User: The target is a Streptococcus addiction module toxin of the RelE/StbE family.

Target sequence: MDYKIIYYTGALETLVEIKECIINNFKSETSAKKVVDNIMQKISALEIFPEVGFDADERFGKTLDKRHKTRGLTIEKDYIALYFVNDEKKEVIITHIVSTRSDYVKLFK

Starting nanobody, numbered sequentially: EVQLLESGGGEVQPGGSLRLSCAASGFTFRLNVLSWYRQAPGKQREWVSVIYAFDITKYAESVKGRFTISRDNAKNTLYLQMSSLRAEDTAVYYCAKPELYTTSVGVEDFDYWGQGTLVTVKP

In silico complex, binder last:
């Protein structure tokens, strides 16, 4: 049975921000939708391969969340989806979407 | 508070068309997952169609090519355009939303339901 993807509200809000930024910079709703669709399509691969993402704690040298193992999925060199897996419920929970150009480790104090 | 209210049901001849509406409030409509379900007499509730954020849609095989899910974000209204209706489409139709955004279309993952609207396809 495939895993189901759950998005935290903050991750969805970031997708809205990405879409709006692209619309503002390129004046194209079609291009913005394609970028967001591609991000969500890449995340959907986690339905089948939930453990493919890198170990985020190891990469950043700190425990990002004590309650679960944080993984990251790099998307097109531009974004990282941070997530954890609940194997018992067969869920992948997308907690954050961050730009690879940002200092996103500061989000985790 | 989340509220969902279906309308547009009625009686129709085989091969006919109907458009169902679901008026929604109490959440960020354009960012949510919304589904149509239906329940025929004596049967379990079954998934019909889903619309995700950014207007990504999926359909149950039994309705694919005949039904179209859509929404109007300005009116906070979900639609189901039904065409080529058949007797087996007779059911109470429900719109539904999960508490958390999920890709699942399992009935148990949907937390908020409208009261339903009856569609009858008669000879």
């Amino acid at each position: 049975m495939d895993y189901k993807i759950i998005y935290y509200t903050g991750a969805l809000e970031t997708l809205v921000e990405i879409k709006e930024c692209i619309i503002n910079n390129f004046k194209s709703e079609t291009s913005a939708k394609k970028v967001v669709d591609n991000i969500m399509q890449k995340i959907s691969a986690l339905e089948i391969f939930p453990e493919v993402g890198f170990d985020a704690d190891e990469r950043f040298g700190k425990t990002l969340d004590k309650r679960h193992k944080t993984r990251g999925l790099t998307i097109e060199k531009d974004y990282i989806a941070l997530y954890f897996v609940n194997d018992e419920k067969k869920e992948v929970i997308i907690t954050h979407i961050v730009s690879t150009r940002s200092d996103y480790v500061k989000l985790f104090k | 508070e989340v509220q969902l209210l279906e309308s547009g049901g009625g009686e129709v001849q085989p091969g006919g068309s109907l458009r169902l509406s679901c008026a929604a409030s109490g959440f960020t409509f354009r960012l949510n997952v919304l589904s149509w379900y239906r329940q025929a007499p004596g049967k379990q509730r079954e998934w019909v169609s889903v619309i995700y954020a950014f207007d990504i849609t999926k359909y149950a095989e039994s309705v694919k090519g005949r039904f179209t899910i859509s929404r109007d974000n300005a009116k906070n209204t979900l639609y189901l355009q039904m065409s080529s209706l058949r007797a087996e489409d007779t059911a109470v139709y429900y719109c539904a939303k999960p508490e958390l955004y999920t890709t699942s279309v399992g009935v148990e993952d949907f937390d908020y339901w409208g009261q339903g609207t009856l569609v009858t396809v008669k000879p």

Model: Every structure and binding outcome discussed here is a computational prediction, not a measurement.

User: What happens when the binder takes R30F and F54E?

Model: The pair is predicted to bind worse than the start, which remains the incumbent, or best design so far. Originally, R30 in CDR1 forms a salt bridge with target E20, while F54 in CDR2 rests against target L15, K19, V36 and M40. The variant cannot be placed reliably, so its contacts are unknown. Losing the salt bridge or bringing a charge to that largely nonpolar helical patch could each be responsible.

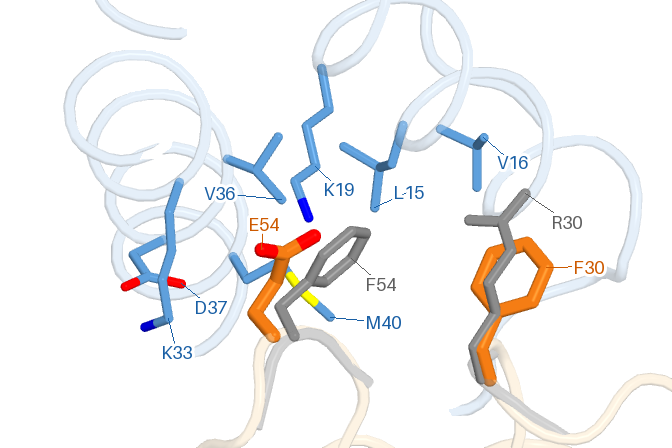
F54E and R30F laid onto the earlier pose near target L15, K19, V36 and M40, with old side chains gray, new ones orange and target residues blue. In every panel, a dashed line is a polar contact in that particular model; the text goes by what most predictions agree on, which may be fewer bonds.

User: What about T103K with S104F, in CDR3?

Model: This step comes out behind in the prediction. The incumbent's T103 hydrogen-bonds to the backbone of target I5, on a strand, and its S104 lies against target K4. No dependable binding geometry emerges for the variant. Bulkier residues may fit poorly along this strand, though the two effects cannot be separated.

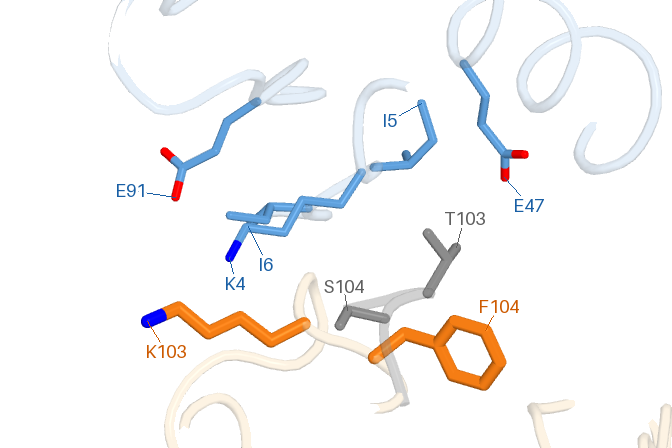
T103K and S104F laid onto the earlier pose, with target K4, I5 and I6.

User: And S104W alone?

Model: It is computed to be unfavorable. The small serine touches target K4, whereas with tryptophan the whole binder's placement becomes uncertain. One inference is that this part of the loop has little room for a large ring.

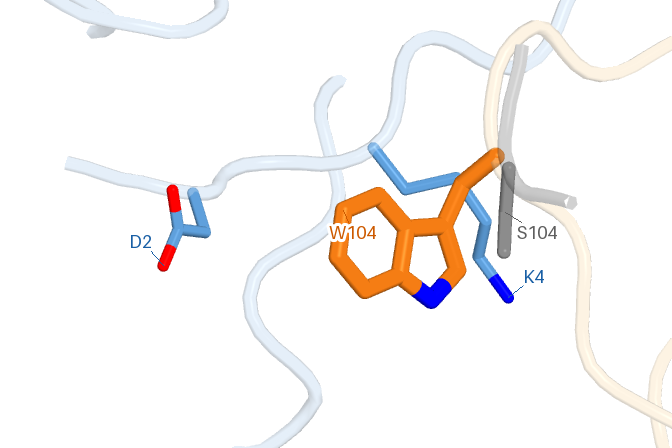
S104W with target D2 and K4.

User: How do L31I and S104D fare together?

Model: They come out behind the incumbent in the prediction. Binder L31, in CDR1, starts against target V16, and binder S104 against target K4. Aspartate might seem a natural partner for that lysine, but there is no trustworthy model of the variant to show such a pairing. Either replacement could carry the cost.

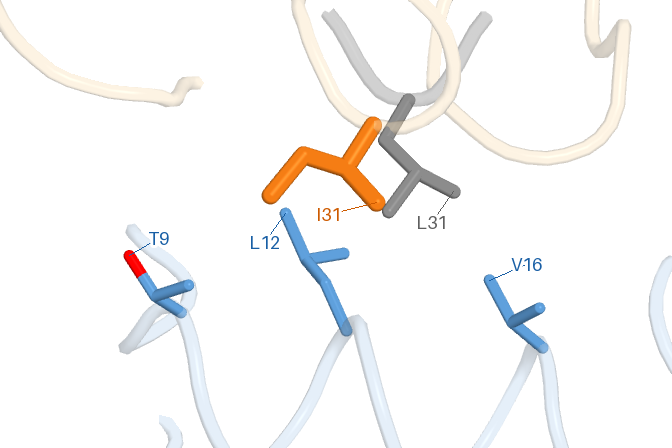
L31I with target T9, L12 and V16.

User: What does Y101L do?

Model: The variant is predicted to bind worse. Y101, in CDR3, makes a backbone hydrogen bond with target Y7 and nestles against target Y7, L12 and M40. Leucine leaves the complex unresolved despite being hydrophobic, which suggests that tyrosine's size or shape matters.

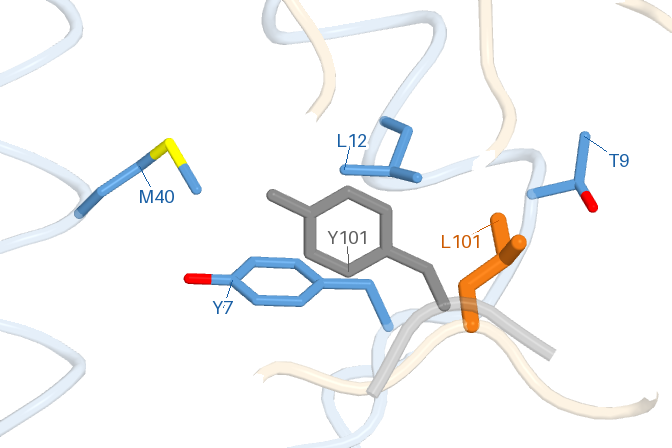
Y101L with target Y7, T9, L12 and M40.

User: Suppose F54H accompanies Y101L.

Model: That combination is also computed to be unfavorable. Besides losing the tyrosine, the binder offers a smaller, more polar ring where F54 meets target L15, K19, V36 and M40. The new contacts are uncertain, and since Y101L is unfavorable alone, histidine's share is unclear.

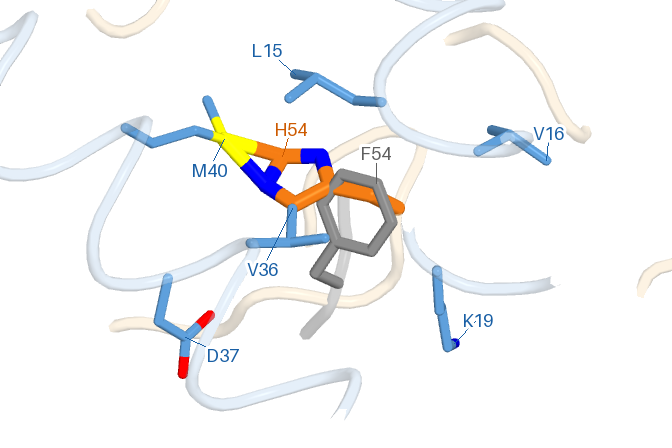
F54H with target L15, K19, V36 and M40.

User: And F54E by itself?

Model: It comes out behind in the prediction, so the start is still the incumbent. Even with binder R30 intact, no convincing arrangement is found. Target K19 could in principle pair with glutamate, but phenylalanine's other partners, target L15, V36 and M40, are nonpolar and probably compensate poorly for stripping water from a charge.

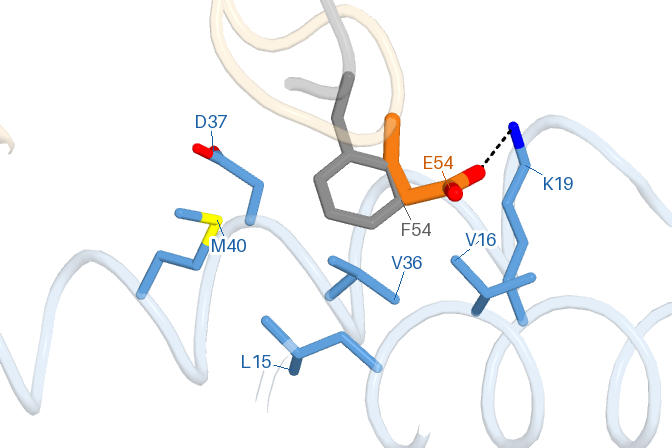
F54E with target L15, K19, V36 and M40.

User: What comes of L100R, in CDR3?

Model: It is predicted to bind far better and becomes the incumbent. Leucine touches only target I6. Arginine keeps that contact and adds a salt bridge with target E91: its long hydrocarbon stem can lie along a nonpolar residue while its charged tip reaches an acid. That likely explains the gain, which comes even though binder L31 loses contact with target V16.

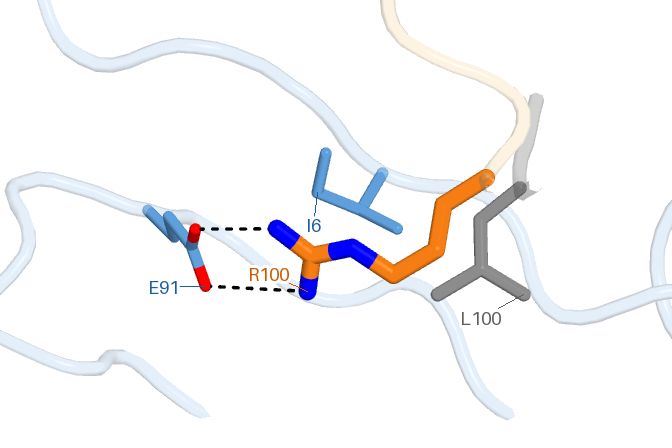
L100R with target I6 and E91.

User: With R100 in place, what do N32S and Y52N do?

Model: They come out ahead in the prediction, and both join the incumbent. Neither position, in CDR1 and CDR2 respectively, touches the target consistently before or after. Elsewhere, binder R30 gains a salt bridge with target E13, and binder L31 settles against target T9 and L12. Meanwhile, binder Y101 stops packing against target Y7, and binder T103 loses its hydrogen bonds to target I5. The loops may be shifting, but the contacts do not clearly explain the gain.

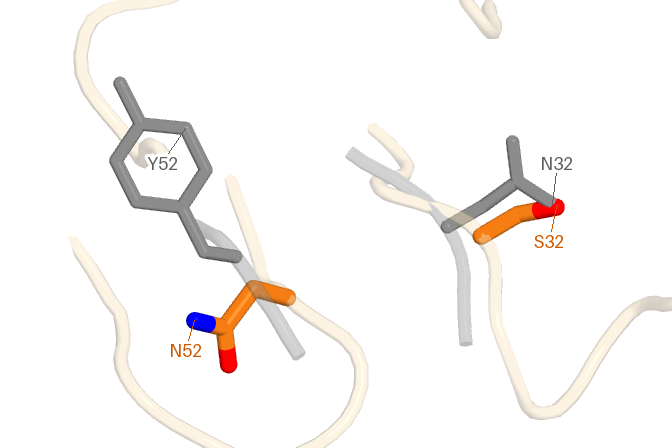
Y52N and N32S, with no target residue close enough to be drawn.

User: How does Y101T compare with that design?

Model: It is computed to be strongly unfavorable. Threonine retains the backbone hydrogen bond with target Y7 and the contact with target L12, and now leans on target Y7 instead of T9. Binder L31 also loses target T9. The backbone bond evidently is not enough, and the short side chain probably covers less surface than tyrosine.

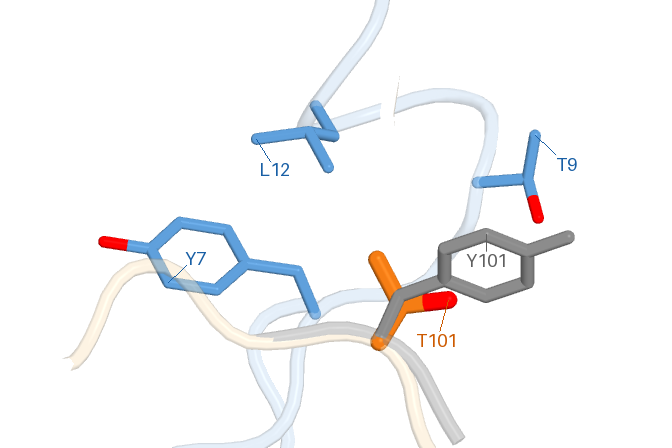
Y101T with target Y7, T9 and L12.

User: What about I56N with Y101I?

Model: This variant is predicted to bind worse. I56, in CDR2, only grazes target D37 and M40, while asparagine hydrogen-bonds to that aspartate. Binder I101 keeps the backbone bond and touches target Y7, T9 and L12. However, binder R100 now sits near the similarly charged target K89, and binder L31 loses target T9. The missing aromatic ring may again matter, though this step does not isolate it.

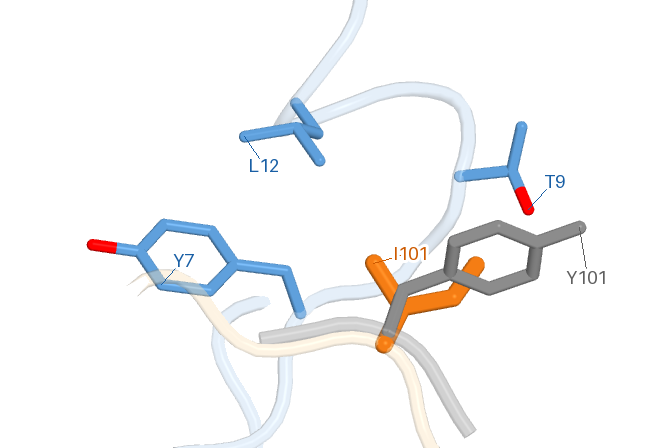
Y101I with target Y7, T9 and L12.

User: And F54W with T102K?

Model: They fall far behind in the prediction. The incumbent's F54 sits among target L12, L15, V16, V36 and M40, and its T102, in CDR3, hydrogen-bonds to the backbone of target I5. The variant has no reliable placement. Tryptophan may be too large for the patch, or lysine may be unwelcome near target K4.

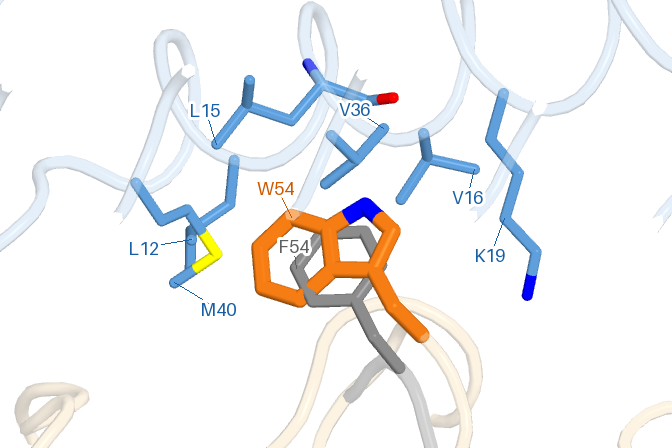
F54W with target L12, L15, V16, V36 and M40.

User: What happens with F54V and R100P?

Model: Binding is predicted to be far worse. Valine still reaches target L15, V16 and V36 and makes a backbone hydrogen bond to target K19, but loses target L12 and M40. Proline gives up both of arginine's partners, target I6 and E91. Among other shifts, binder D55 pairs with target K19 but also nears the acidic target E29. Weakening either anchor could account for the result.

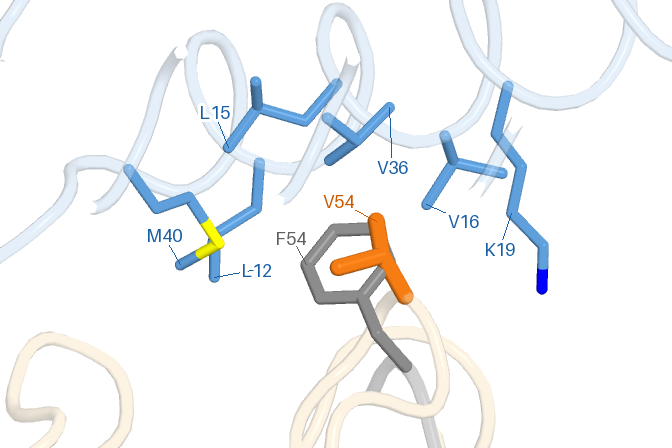
F54V with target L12, L15, V16, K19, V36 and M40.

User: How about I56D and T103I?

Model: The step is computed to be very unfavorable. Binder D56 trades isoleucine's glancing contacts for a salt bridge with target K33, but lies close to target D37, whose repulsion may offset that attraction. Binder position 103 touches target Y7 and M40 with either side chain. Binder R100 also approaches target K89, and binder L31 loses target T9, so no single cause stands out.

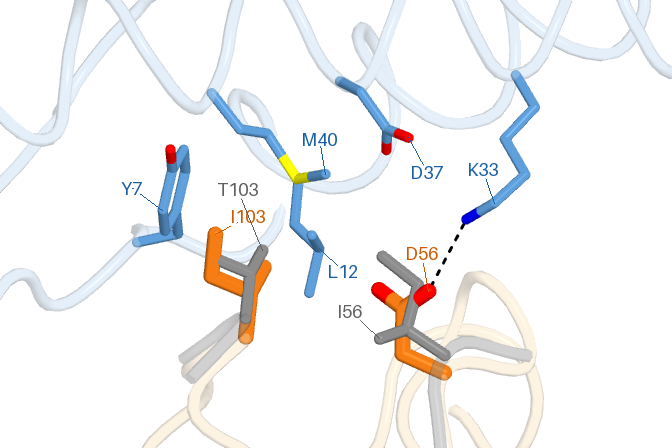
T103I and I56D with target Y7, K33, D37 and M40.

User: What do L31K and F54M give?

Model: A design that comes out far behind in the prediction. The incumbent's L31 lies against target T9, L12 and E13, and its F54 occupies the nonpolar patch. Lysine could in principle pair with target E13, and methionine is hydrophobic, yet no credible complex results. Flexible chains may substitute poorly for these more compact shapes.

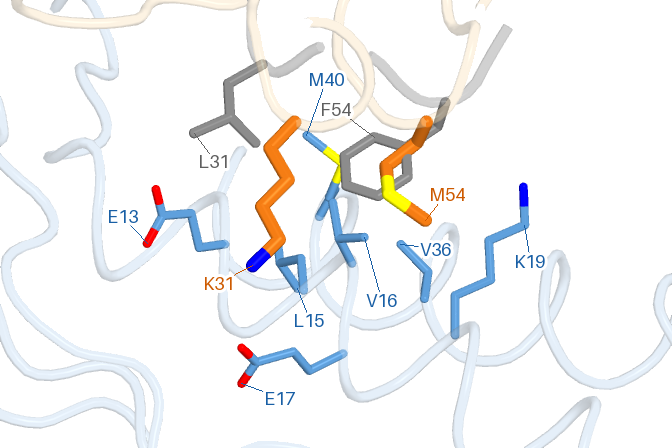
F54M and L31K with target E13, L15, V16, V36 and M40.

User: And R100I with Y101P?

Model: That pair is predicted to bind far worse. Isoleucine cannot reproduce arginine's salt bridge with target E91. Proline lacks both tyrosine's aromatic ring and a backbone NH, so it may disrupt pairing with target Y7. These are chemical inferences, since the variant's position on the target is uncertain.

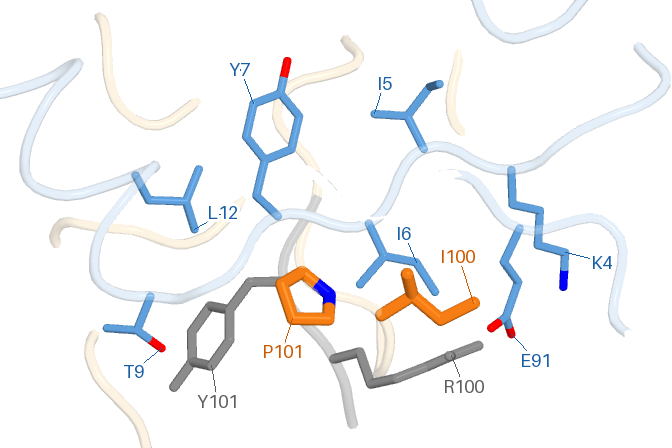
Y101P and R100I with target I6, Y7, L12 and E91.

User: What about T102I and F110Y, both in CDR3?

Model: They are computed to be strongly favorable, and both enter the incumbent. Binder position 102 exchanges a hydrogen bond to the backbone of target I5 for packing against target K4 and I6, whose hydrocarbon portions should suit isoleucine. Position 110 makes no lasting contact either way. Binder I56 now rests on target D37, and binder D55 gains a backbone hydrogen bond to target K33 while nearing the like-charged target E29. Binder L31 loses target T9 and L12, and binder Y101 loses target T9. T102I is the more direct explanation, but neither replacement is tested alone.

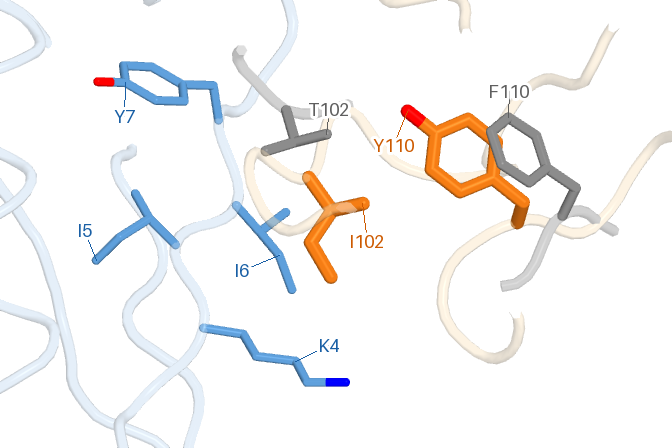
T102I and F110Y with target K4, I5, I6 and Y7.

User: From there, how do F54N and Y101F fare?

Model: They come out far behind in the prediction. Asparagine puts a small polar group where F54 meets only nonpolar target residues. Phenylalanine keeps the ring that Y101 sets against target Y7 and L12, but drops its hydroxyl. With no dependable structure, F54N is a plausible culprit, though Y101F cannot be cleared.

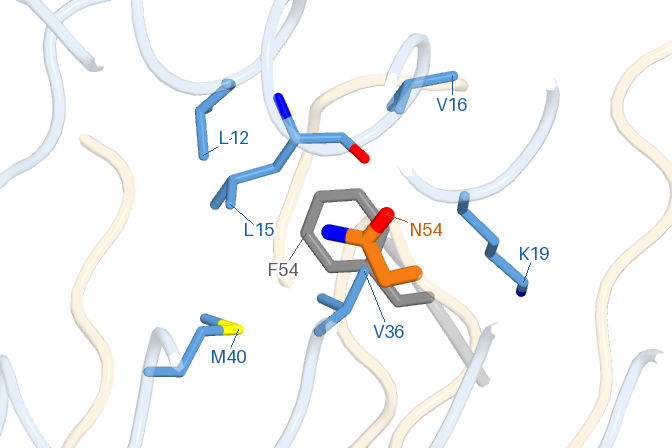
F54N with target L12, L15, V16, V36 and M40.

User: And R100G with S104G?

Model: The variant is predicted to bind far worse. Neither glycine holds a steady contact, so arginine's grip on target I6 and E91 disappears, along with serine's light touch on target K4. Binder Y101 also loses its backbone bond with target Y7, and binder I102 leaves target K4 and I6. Lost anchoring and added flexibility may together loosen the loop.

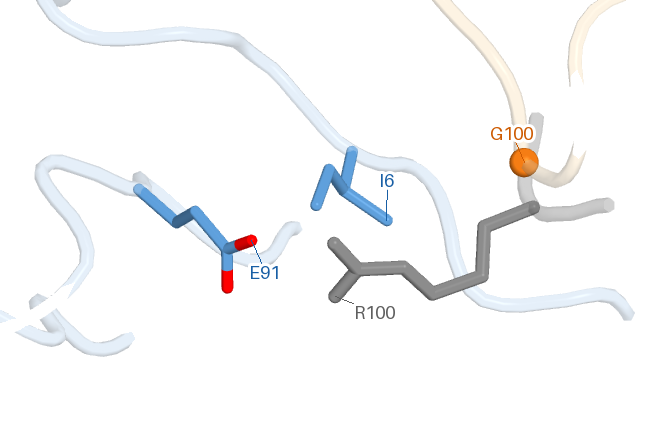
R100G with target I6 and E91.

User: Which design is best overall?

Model: The incumbent carrying N32S, Y52N, L100R, T102I and F110Y. It is predicted to bind far better than the start, and its interface is modelled with confidence.

Its sequence: EVQLLESGGGEVQPGGSLRLSCAASGFTFRLSVLSWYRQAPGKQREWVSVINAFDITKYAESVKGRFTISRDNAKNTLYLQMSSLRAEDTAVYYCAKPERYITSVGVEDYDYWGQGTLVTVKP

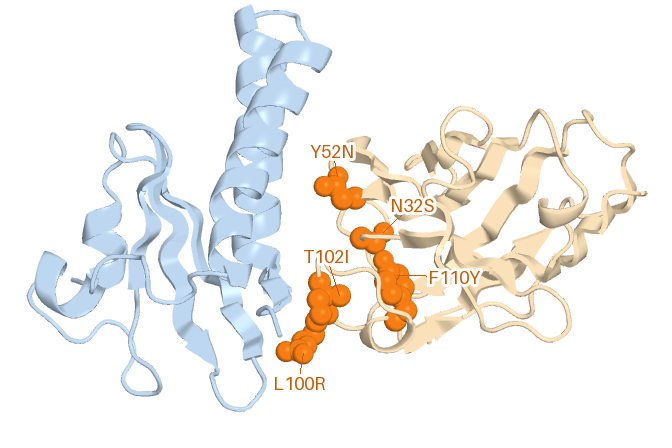
The final complex, with the target pale blue, the binder pale orange and side chains that differ from the start as orange spheres.

User: What does this target want from a binder?

Model: The predictions favor a hold on two surfaces. Along the target's strands, they favor a CDR3 with arginine at 100 to reach target I6 and E91, and tyrosine at 101 to pair with the backbone of target Y7 and cover target L12. Isoleucine at 102 probably helps against target K4 and I6. Binder T103 adds a backbone bond with target I5, while the acidic binder residues E108 and D109 form salt bridges with target K4.

On the helices, the predictions favor phenylalanine at binder 54, among target L12, L15, V16, V36 and M40. It is flanked by binder L31 on target E13 and binder I56 on target K33 and D37.

They disfavor glutamate at binder 54, leucine or threonine at 101, and tryptophan at 104. More tentatively, because the evidence comes from paired replacements, they argue against proline or glycine in the contacting stretch of CDR3, and against an acid at 56 beside target D37.